Changing side chains on a minibinder against Csm2

The starting design was a helical minibinder of 94 residues, modelled against a largely helical face of the CRISPR system Cms protein Csm2 from Haliscomenobacteraceae.

The target sequence: MKPEDLNFDTIQAQELNQLAKDSASTFVQKDRLKTHQLRNVFSAIEKMRTLYKQAQRERDEAKKAKKMEDLKMQLIFLKPKIAYAAGRQRSVRYNFFPLVEAAVDAVDNAKDEDGAYQKFFALMESVVGYHKFFEAGK

The starting binder: MSDLSDDFLDKLFDSDLFTFFKEILSEILKDFFDDDDDDDDEGKFWLMKALQYMFEALYKYFKNKGYDDDDFPEFLELLLEFVDEALKEYKSKH

Co-folded model of the target and the binder:
């Protein structure tokens, strides 16, 4: 599956996991992408995940809507962050950047916003896990 | 005009967006002022793409705060003033 075909309204858990595994294998084996090169991007994603969990527990509709709007702004900020990382590091340019770009767009285009964020975070968490696995096996 | 600049500037300077914008711009300026170098034209393309995405993000942030398109040129003028101040500070230290 190519990143540009990613659709969070239709992708199944098995496909999502396989995409993460294949992507992380490529990042390590082909691009030589190292964990420290991803730090700023994944730190931003983890902050988004915390904010999403806080929004889901929020009982006040106005406070929940505020948190979800802040989350959407942080999603938008991922594109300049990943492009900036690609400007500094060749290993980010060819496969990791397109995956993150496609994942951001897939959330933005999804009809089921909550489901899309859940799949976005599952994808990114799986990428980190598989990246560590493949990097340790080098 | 002046109302936009005073209140908006205070909120903008405290935002993570502005901090990240300054970081990107600083790296672009550093690349242009480092004479030696580097043949990484592809890296410069990616830095310009990051700047393009940053202006798109700033525009969306601006609209999210309730300002309309008629106020956007003033927002850009204020942002360029901050860029100019950053450039003056950089040159005075180097």
């Amino acid at each position: 599956m190519k990143p540009e075909d990613l659709n969070f309204d239709t992708i199944q858990a098995q496909e999502l996991n396989q995409l993460a595994k294949d992507s992380a294998s490529t990042f390590v084996q082909k691009d030589r992408l190292k964990t420290h090169q991803l730090r700023n991007v994944f730190s931003a994603i983890e902050k988004m995940r915390t904010l999403y969990k806080q929004a889901q527990r929020e009982r006040d509709e106005a406070k929940k809507a505020k948190k979800m709007e802040d989350l959407k702004m942080q999603l938008i900020f991922l594109k300049p962050k990943i492009a900036y990382a690609a400007g500094r590091q060749r290993s980010v340019r060819y496969n990791f950047f397109p995956l993150v770009e496609a994942a951001v767009d897939a959330v933005d285009n999804a009809k089921d916003e909550d489901g899309a964020y859940q799949k976005f975070f599952a994808l990114m968490e799986s990428v980190v896990g598989y990246h560590k696995f493949f990097e340790a096996g080098k | 005009m002046s109302d936009l600049s005073d209140d908006f500037l205070d909120k903008l300077f405290d935002s993570d967006l502005f901090t990240f914008f300054k970081e990107i711009l600083s790296e672009i300026l550093k690349d242009f002022f480092d004479d030696d170098d580097d043949d990484d034209d592809e890296g410069k393309f990616w830095l310009m793409k990051a700047l393009q995405y940053m202006f798109e993000a700033l525009y969306k942030y601006f609209k999210n705060k309730g300002y309309d398109d008629d106020d956007f040129p003033e927002f850009l003028e204020l942002l360029l003033e901050f860029v100019d101040e950053a450039l003056k500070e950089y040159k005075s230290k180097h």

Every structure and every shift in binding described here was computed, not measured.

The binder's third helix supplied most of the interface. At one end, its Glu42 and the nearby loop residue Asp40 made salt bridges in the region of target Arg90 and Arg93. In the middle, binder Trp46, Leu47, Ala50, Tyr53 and Met54 covered a surface that included target Pro80, Ala83, Tyr84, Gly87 and Phe97. The far end lay against target Met73, Ile76 and Phe77. The second helix ran alongside, contributing binder Leu17, Phe20, Ile24 and Glu27.

Each variant was made from the best design so far, the incumbent, and compared with it.

The first change was Phe20Asp, in the second helix, where the ring rested against target Pro80, Lys81 and Tyr84. It was predicted to be neutral, and the starting design stayed. The aspartate had no lasting contact with the target, so the ring apparently contributed less here than its position suggested.

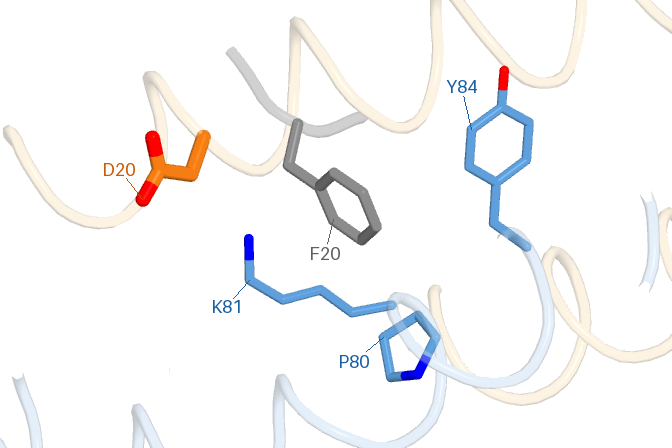
Phe20Asp, with the old side chain in gray, the new one in orange, and target Pro80, Lys81 and Tyr84 in blue. Here and below, any dashes link polar atoms that lie close in one sampled model; the discussion ignores those that don't recur across predictions.

Leu12Ala trimmed a residue of the first helix that had no stable contact with the target. Predicted affinity was about the same, and leucine was retained. Alanine likewise found no partner, which suggested that bulk here mattered little to the interface.

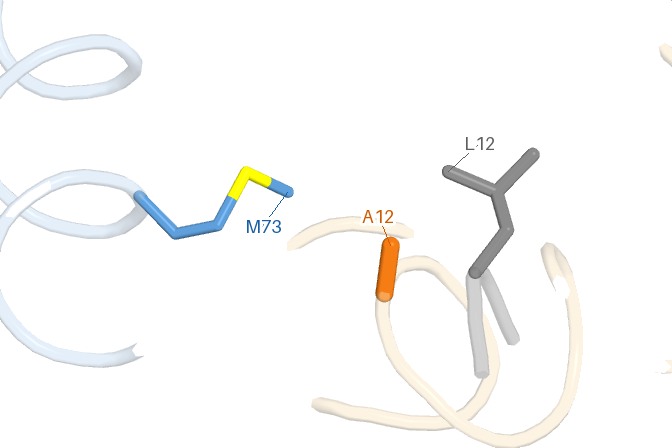
Leu12Ala near target Met73, with the old binder superimposed on the new pose.

Asp31Ser removed a negative charge from the second helix, at a position that did not consistently touch the target. The result was a predicted gain, and this variant became the incumbent. Serine also stayed off the target, although elsewhere binder Asn64 now met target Met73. That distant contact offered no clear explanation.

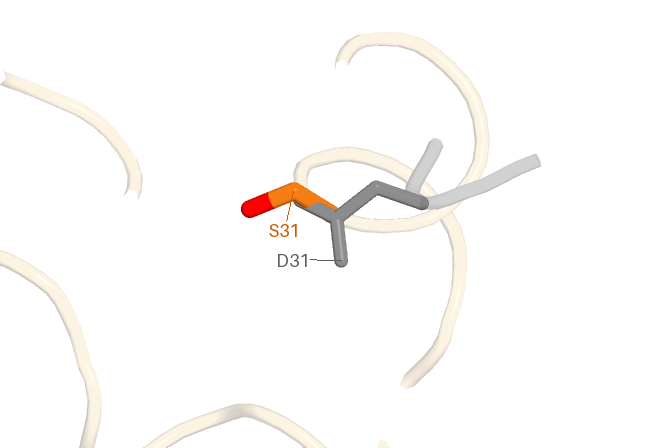
Asp31Ser, with no target residue near enough to be drawn.

In the third helix, Tyr53Asn replaced a tyrosine that lay against target Lys79, Pro80 and Phe97 and hydrogen-bonded to target Glu101. Predicted affinity was lower, so tyrosine stayed. Asparagine still touched Lys79 and Pro80 and bonded to the Lys79 backbone, but reached neither Phe97 nor Glu101. Binder Leu47 also parted from target Gly87, and binder Met54 from target Phe77. A short amide probably could not span the surface covered by the ring and its hydroxyl.

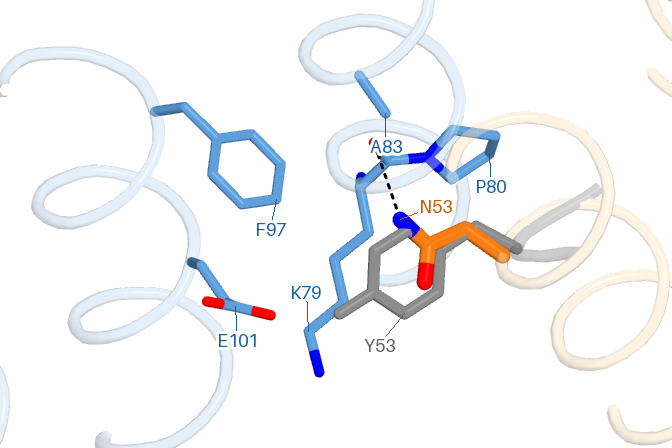
Tyr53Asn among target Lys79, Pro80, Ala83, Phe97 and Glu101.

Leu58Val shortened a third-helix residue that only grazed target Phe77. It was predicted to be deleterious and was dropped. Valine made fuller contact with Phe77, and binder Lys65 gained a salt bridge to target Glu69. However, binder Asn64 left target Met73, and binder Lys60 left target Ile76 and came near the like charge of target Lys79. That rearrangement, or valine's weaker preference for helices, may have been the cost.

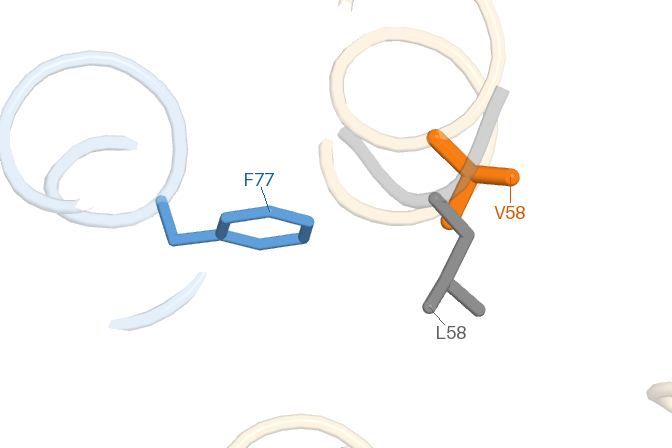
Leu58Val beside target Phe77.

Trp46Phe put a smaller ring near the start of the third helix, where tryptophan touched target Ala86, Gly87, Arg93 and Phe97. Predicted affinity was higher, and the change joined Ser31 in the incumbent. Phenylalanine kept Ala86, Arg93 and Phe97, while binder Tyr53 lost its contact with target Phe97. The smaller ring may have fitted more comfortably, though the contacts alone did not account for the result.

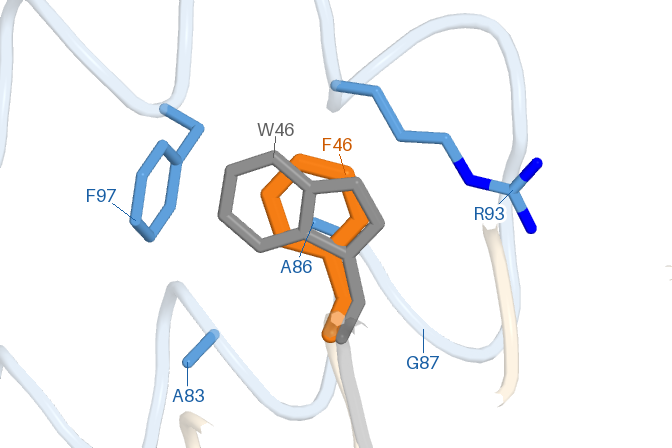
Trp46Phe against target Ala83, Ala86, Gly87, Arg93 and Phe97.

Met54His exchanged a flexible, nonpolar side chain in the middle of that helix, lying on target Phe77 and Pro80, for a polar ring. The prediction was essentially unchanged, and methionine remained. Histidine touched the same residues and, being usually uncharged, could plausibly cover them about as well.

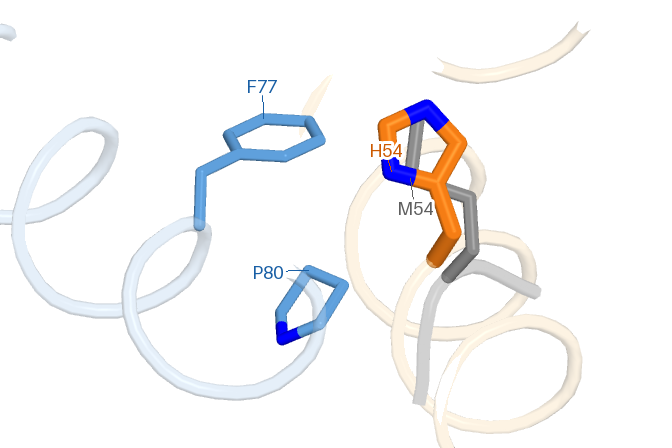
Met54His next to target Phe77 and Pro80.

One turn away, Ala50Ser added a hydroxyl to a residue tucked against target Ala83 and Tyr84. This was predicted to be neutral and was not adopted. Serine preserved both contacts and hydrogen-bonded to the backbone of target Pro80. The new bond perhaps only repaid the cost of taking the hydroxyl out of water.

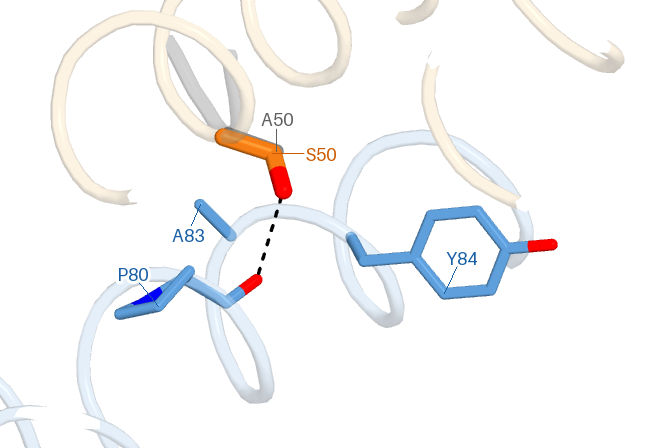
Ala50Ser with target Pro80, Ala83 and Tyr84.

Back in the second helix, Ile24Leu moved the branch point of a side chain that leaned on target Tyr84. The change was predicted to be beneficial and was carried forward. Leucine had the same partner, so the contacts left the difference unexplained. A better fit to the ring and leucine's stronger helical preference were both possible reasons.

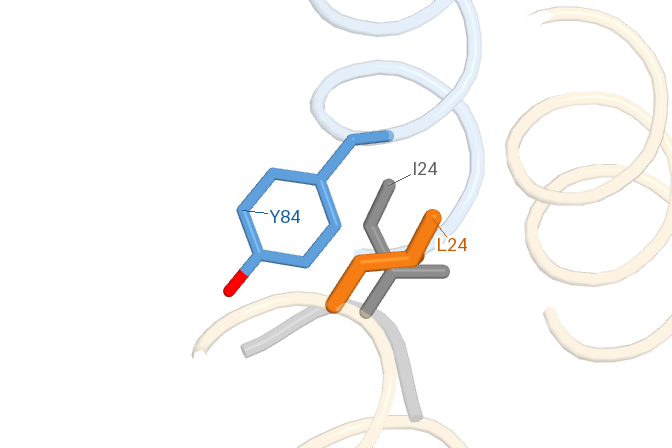
Ile24Leu against target Tyr84.

Leu17Phe introduced a ring earlier in that helix, where leucine sat against target Phe77. This brought a predicted loss, and leucine was kept. The new ring still met Phe77, and binder Met54 gained contact with it too. Aromatic rings often pair well, but this one may have been too bulky or rigid for the space.

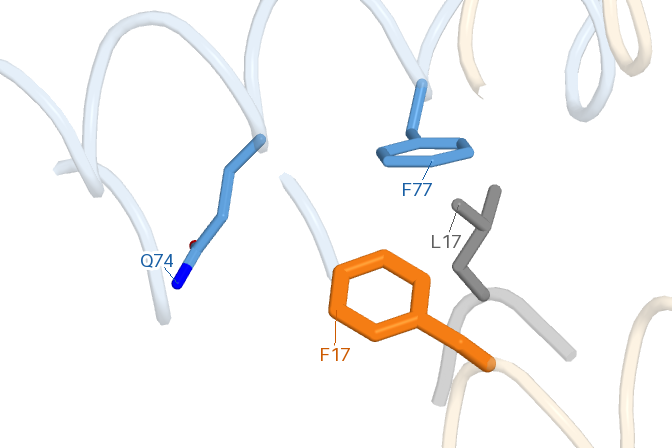
Leu17Phe near target Gln74 and Phe77.

Phe20Glu placed an acid at the second-helix position whose ring covered target Pro80, Lys81 and Tyr84. Predicted affinity fell, and the incumbent stood. Glutamate formed salt bridges with target Lys47 and Lys81 and touched target Phe77. Around it, binder Phe21 picked up target Phe77, binder Leu24 picked up target Pro80 and Lys81, and binder Glu27 lost target Arg88. Since aspartate had been neutral, losing the ring was an incomplete explanation. The longer acid may have shifted the helix unfavorably, or the intervening changes may have made the ring more important.

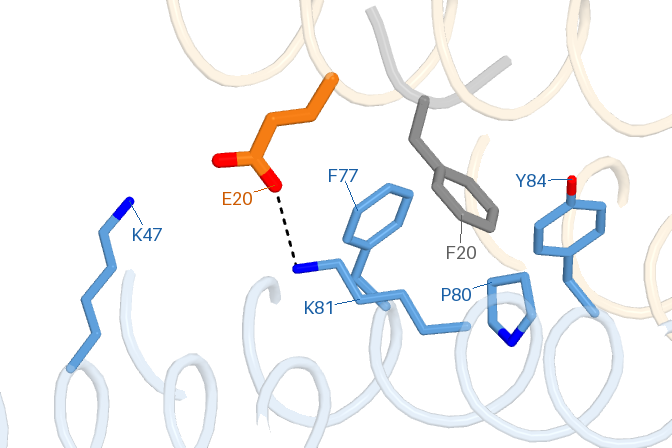
Phe20Glu among target Lys47, Phe77, Pro80, Lys81 and Tyr84.

Gly43Ser added a side chain near the start of the third helix, where glycine just brushed target Gly87 and Arg93. The variant had lower predicted affinity and was set aside. Serine hydrogen-bonded to the Gly87 backbone, while binder Phe46 gained contact with target Gly87 and binder Met54 with target Phe77. These added contacts gave no evident reason for the predicted loss.

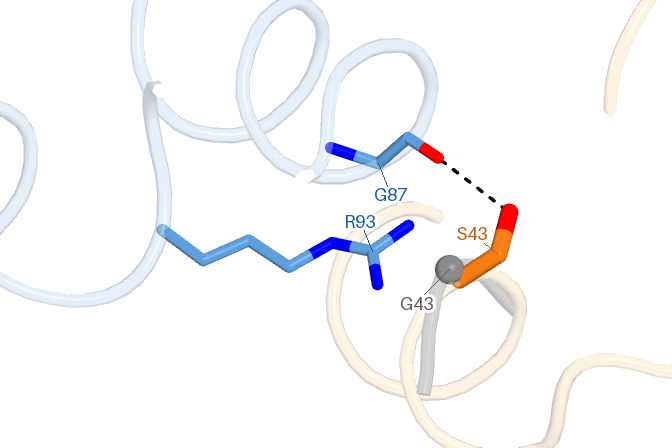
Gly43Ser facing target Gly87 and Arg93.

Phe46Tyr put a hydroxyl on the binder ring that lay against target Ala86, Arg93 and Phe97. Predicted affinity held level, and phenylalanine stayed. Tyrosine made the same contacts with no new hydrogen bond to the target, suggesting that the shared ring did the work.

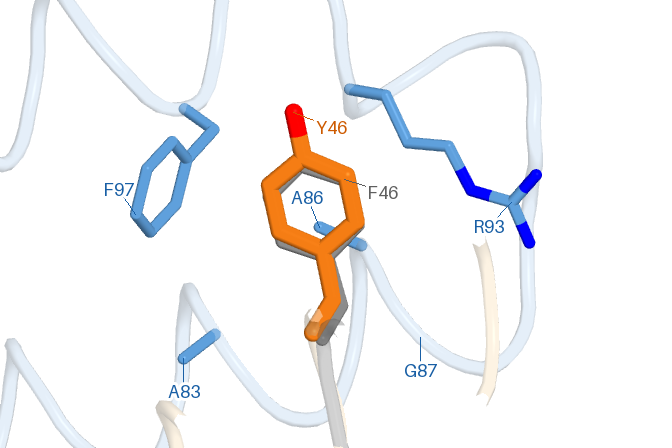
Phe46Tyr with target Ala83, Ala86, Gly87, Arg93 and Phe97.

The next variant combined Ala57Leu and Pro73Gln. Binder Ala57, in the third helix, touched target Phe77, whereas binder Pro73, in the fourth, had no persistent target contact. Together they gave a predicted gain, and both entered the incumbent. Leucine reached across target Met73, Ile76 and Phe77, while the glutamine stayed out of the interface. Binder Lys49 gained target Ala83 and binder Ala50 gained target Pro80, as binder Asn64 lost target Met73. Fuller coverage of a hydrophobic patch was a plausible reason, but neither change was tried alone, so neither could be given the credit.

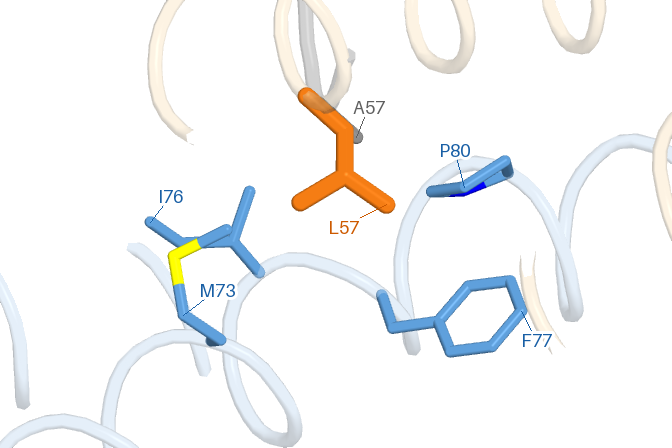
Ala57Leu among target Met73, Ile76, Phe77 and Pro80.

Leu47Phe enlarged a third-helix residue resting on target Tyr84 and Gly87. There was neither a predicted gain nor a loss, and leucine remained. The ring kept both partners and reached target Arg88, but binder Glu27 lost its own contact with that arginine. One contact may simply have replaced the other.

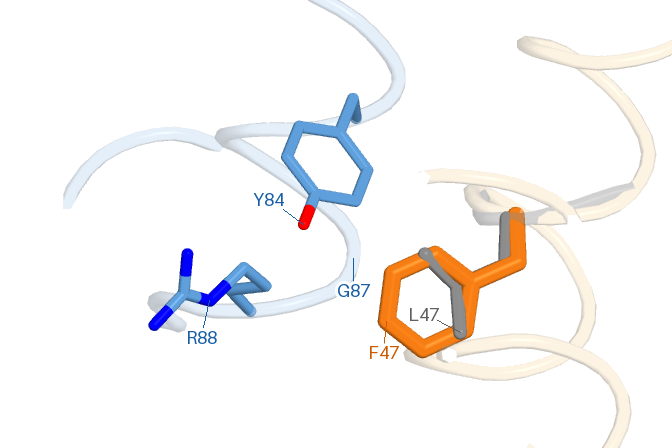
Leu47Phe beside target Tyr84, Gly87 and Arg88.

Gly43Lys brought a long, charged side chain to the binder position that skimmed target Gly87 and Arg93. It was predicted to be neutral and was not kept. Lysine lay against Gly87, and binder Asp40 made added contact with target Arg90. Because lysine was tolerated, simple lack of room was unlikely to explain the earlier result with serine.

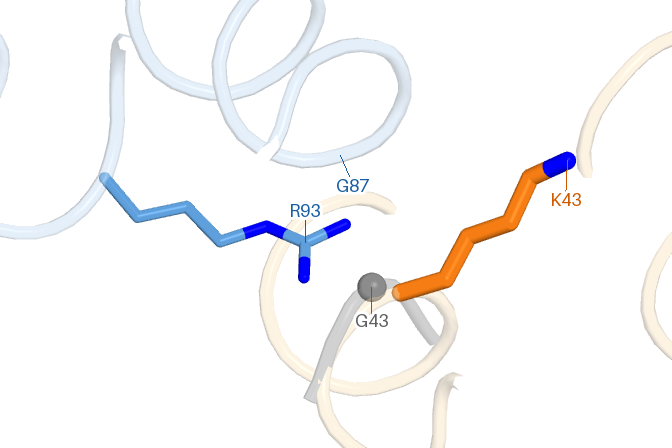
Gly43Lys facing target Gly87 and Arg93.

Met54Arg placed a positive charge where the binder's methionine covered target Phe77 and Pro80. The predicted loss was large, and the variant was discarded. It could not be placed reliably on the target, so no new contacts could be read. Given that histidine had been tolerated, the likely difficulty was burying a long, fully charged group on a nonpolar patch flanked by target lysines.

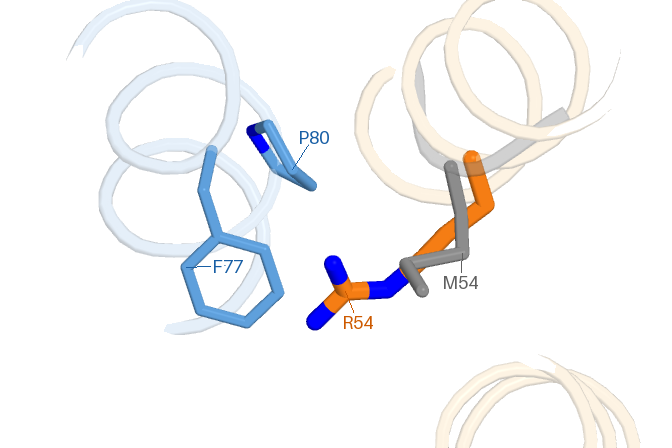
Met54Arg with target Phe77 and Pro80.

Glu23Arg reversed a charge on the second helix, at a residue in only glancing contact with target Tyr84. Predicted affinity was much the same, and glutamate stayed. Arginine settled against the tyrosine, but this contact at the rim apparently added little.

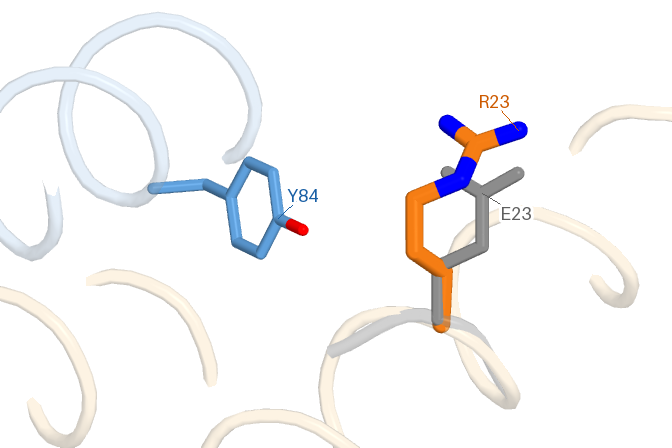
Glu23Arg near target Tyr84.

Glu23Asp kept the charge and shortened that same side chain at the edge of target Tyr84. It too was predicted to be neutral, leaving the incumbent in place. Aspartate hardly reached the ring, consistent with a position where neither length nor charge mattered much.

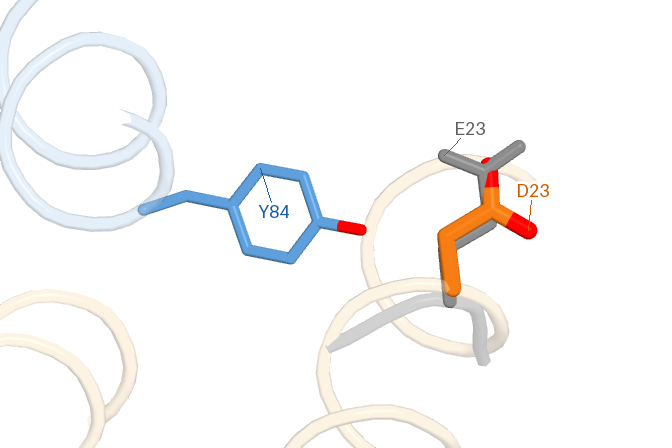
Glu23Asp near target Tyr84.

The best design overall therefore carried Ile24Leu, Asp31Ser, Trp46Phe, Ala57Leu and Pro73Gln. Its predicted affinity was far higher than that of the starting design, and its interface was modelled with confidence.

Its sequence: MSDLSDDFLDKLFDSDLFTFFKELLSEILKSFFDDDDDDDDEGKFFLMKALQYMFELLYKYFKNKGYDDDDFQEFLELLLEFVDEALKEYKSKH

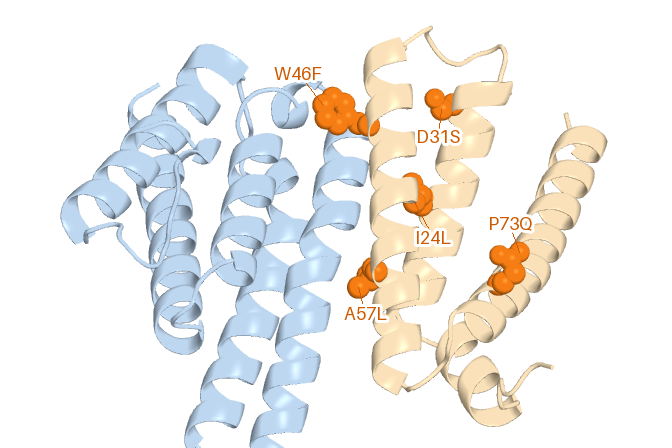
The whole final complex, with the target in pale blue, the binder in pale orange and the changed side chains as orange spheres.

Taken together, the predictions favored a binder that covered the target's surface from Met73 to Phe97 with well-fitted, mostly nonpolar side chains. On the binder's third helix, that meant phenylalanine or tyrosine over tryptophan at 46, leucine or phenylalanine at 47, and tyrosine at 53, reaching target Glu101. Small alanine or serine served at 50, and methionine or histidine at 54. Leucine at 57 was favored as part of a pair with glutamine at binder position 73. On the second helix, the preferred design had leucines at 17 and 24, facing target Phe77 and Tyr84, with phenylalanine at 20 between them and, for unclear reasons, serine at 31. Binder Asp40 and Glu42 paired with target Arg90 and Arg93, although neither acid was ever varied.

The predictions argued most strongly against arginine at binder position 54, and also against asparagine at 53, phenylalanine at 17, glutamate at 20, serine at 43 and valine at 58. They gave no reason to pursue polar contacts for their own sake, since the variants that introduced a hydrogen bond or salt bridge at the changed residue all had similar or lower predicted affinity.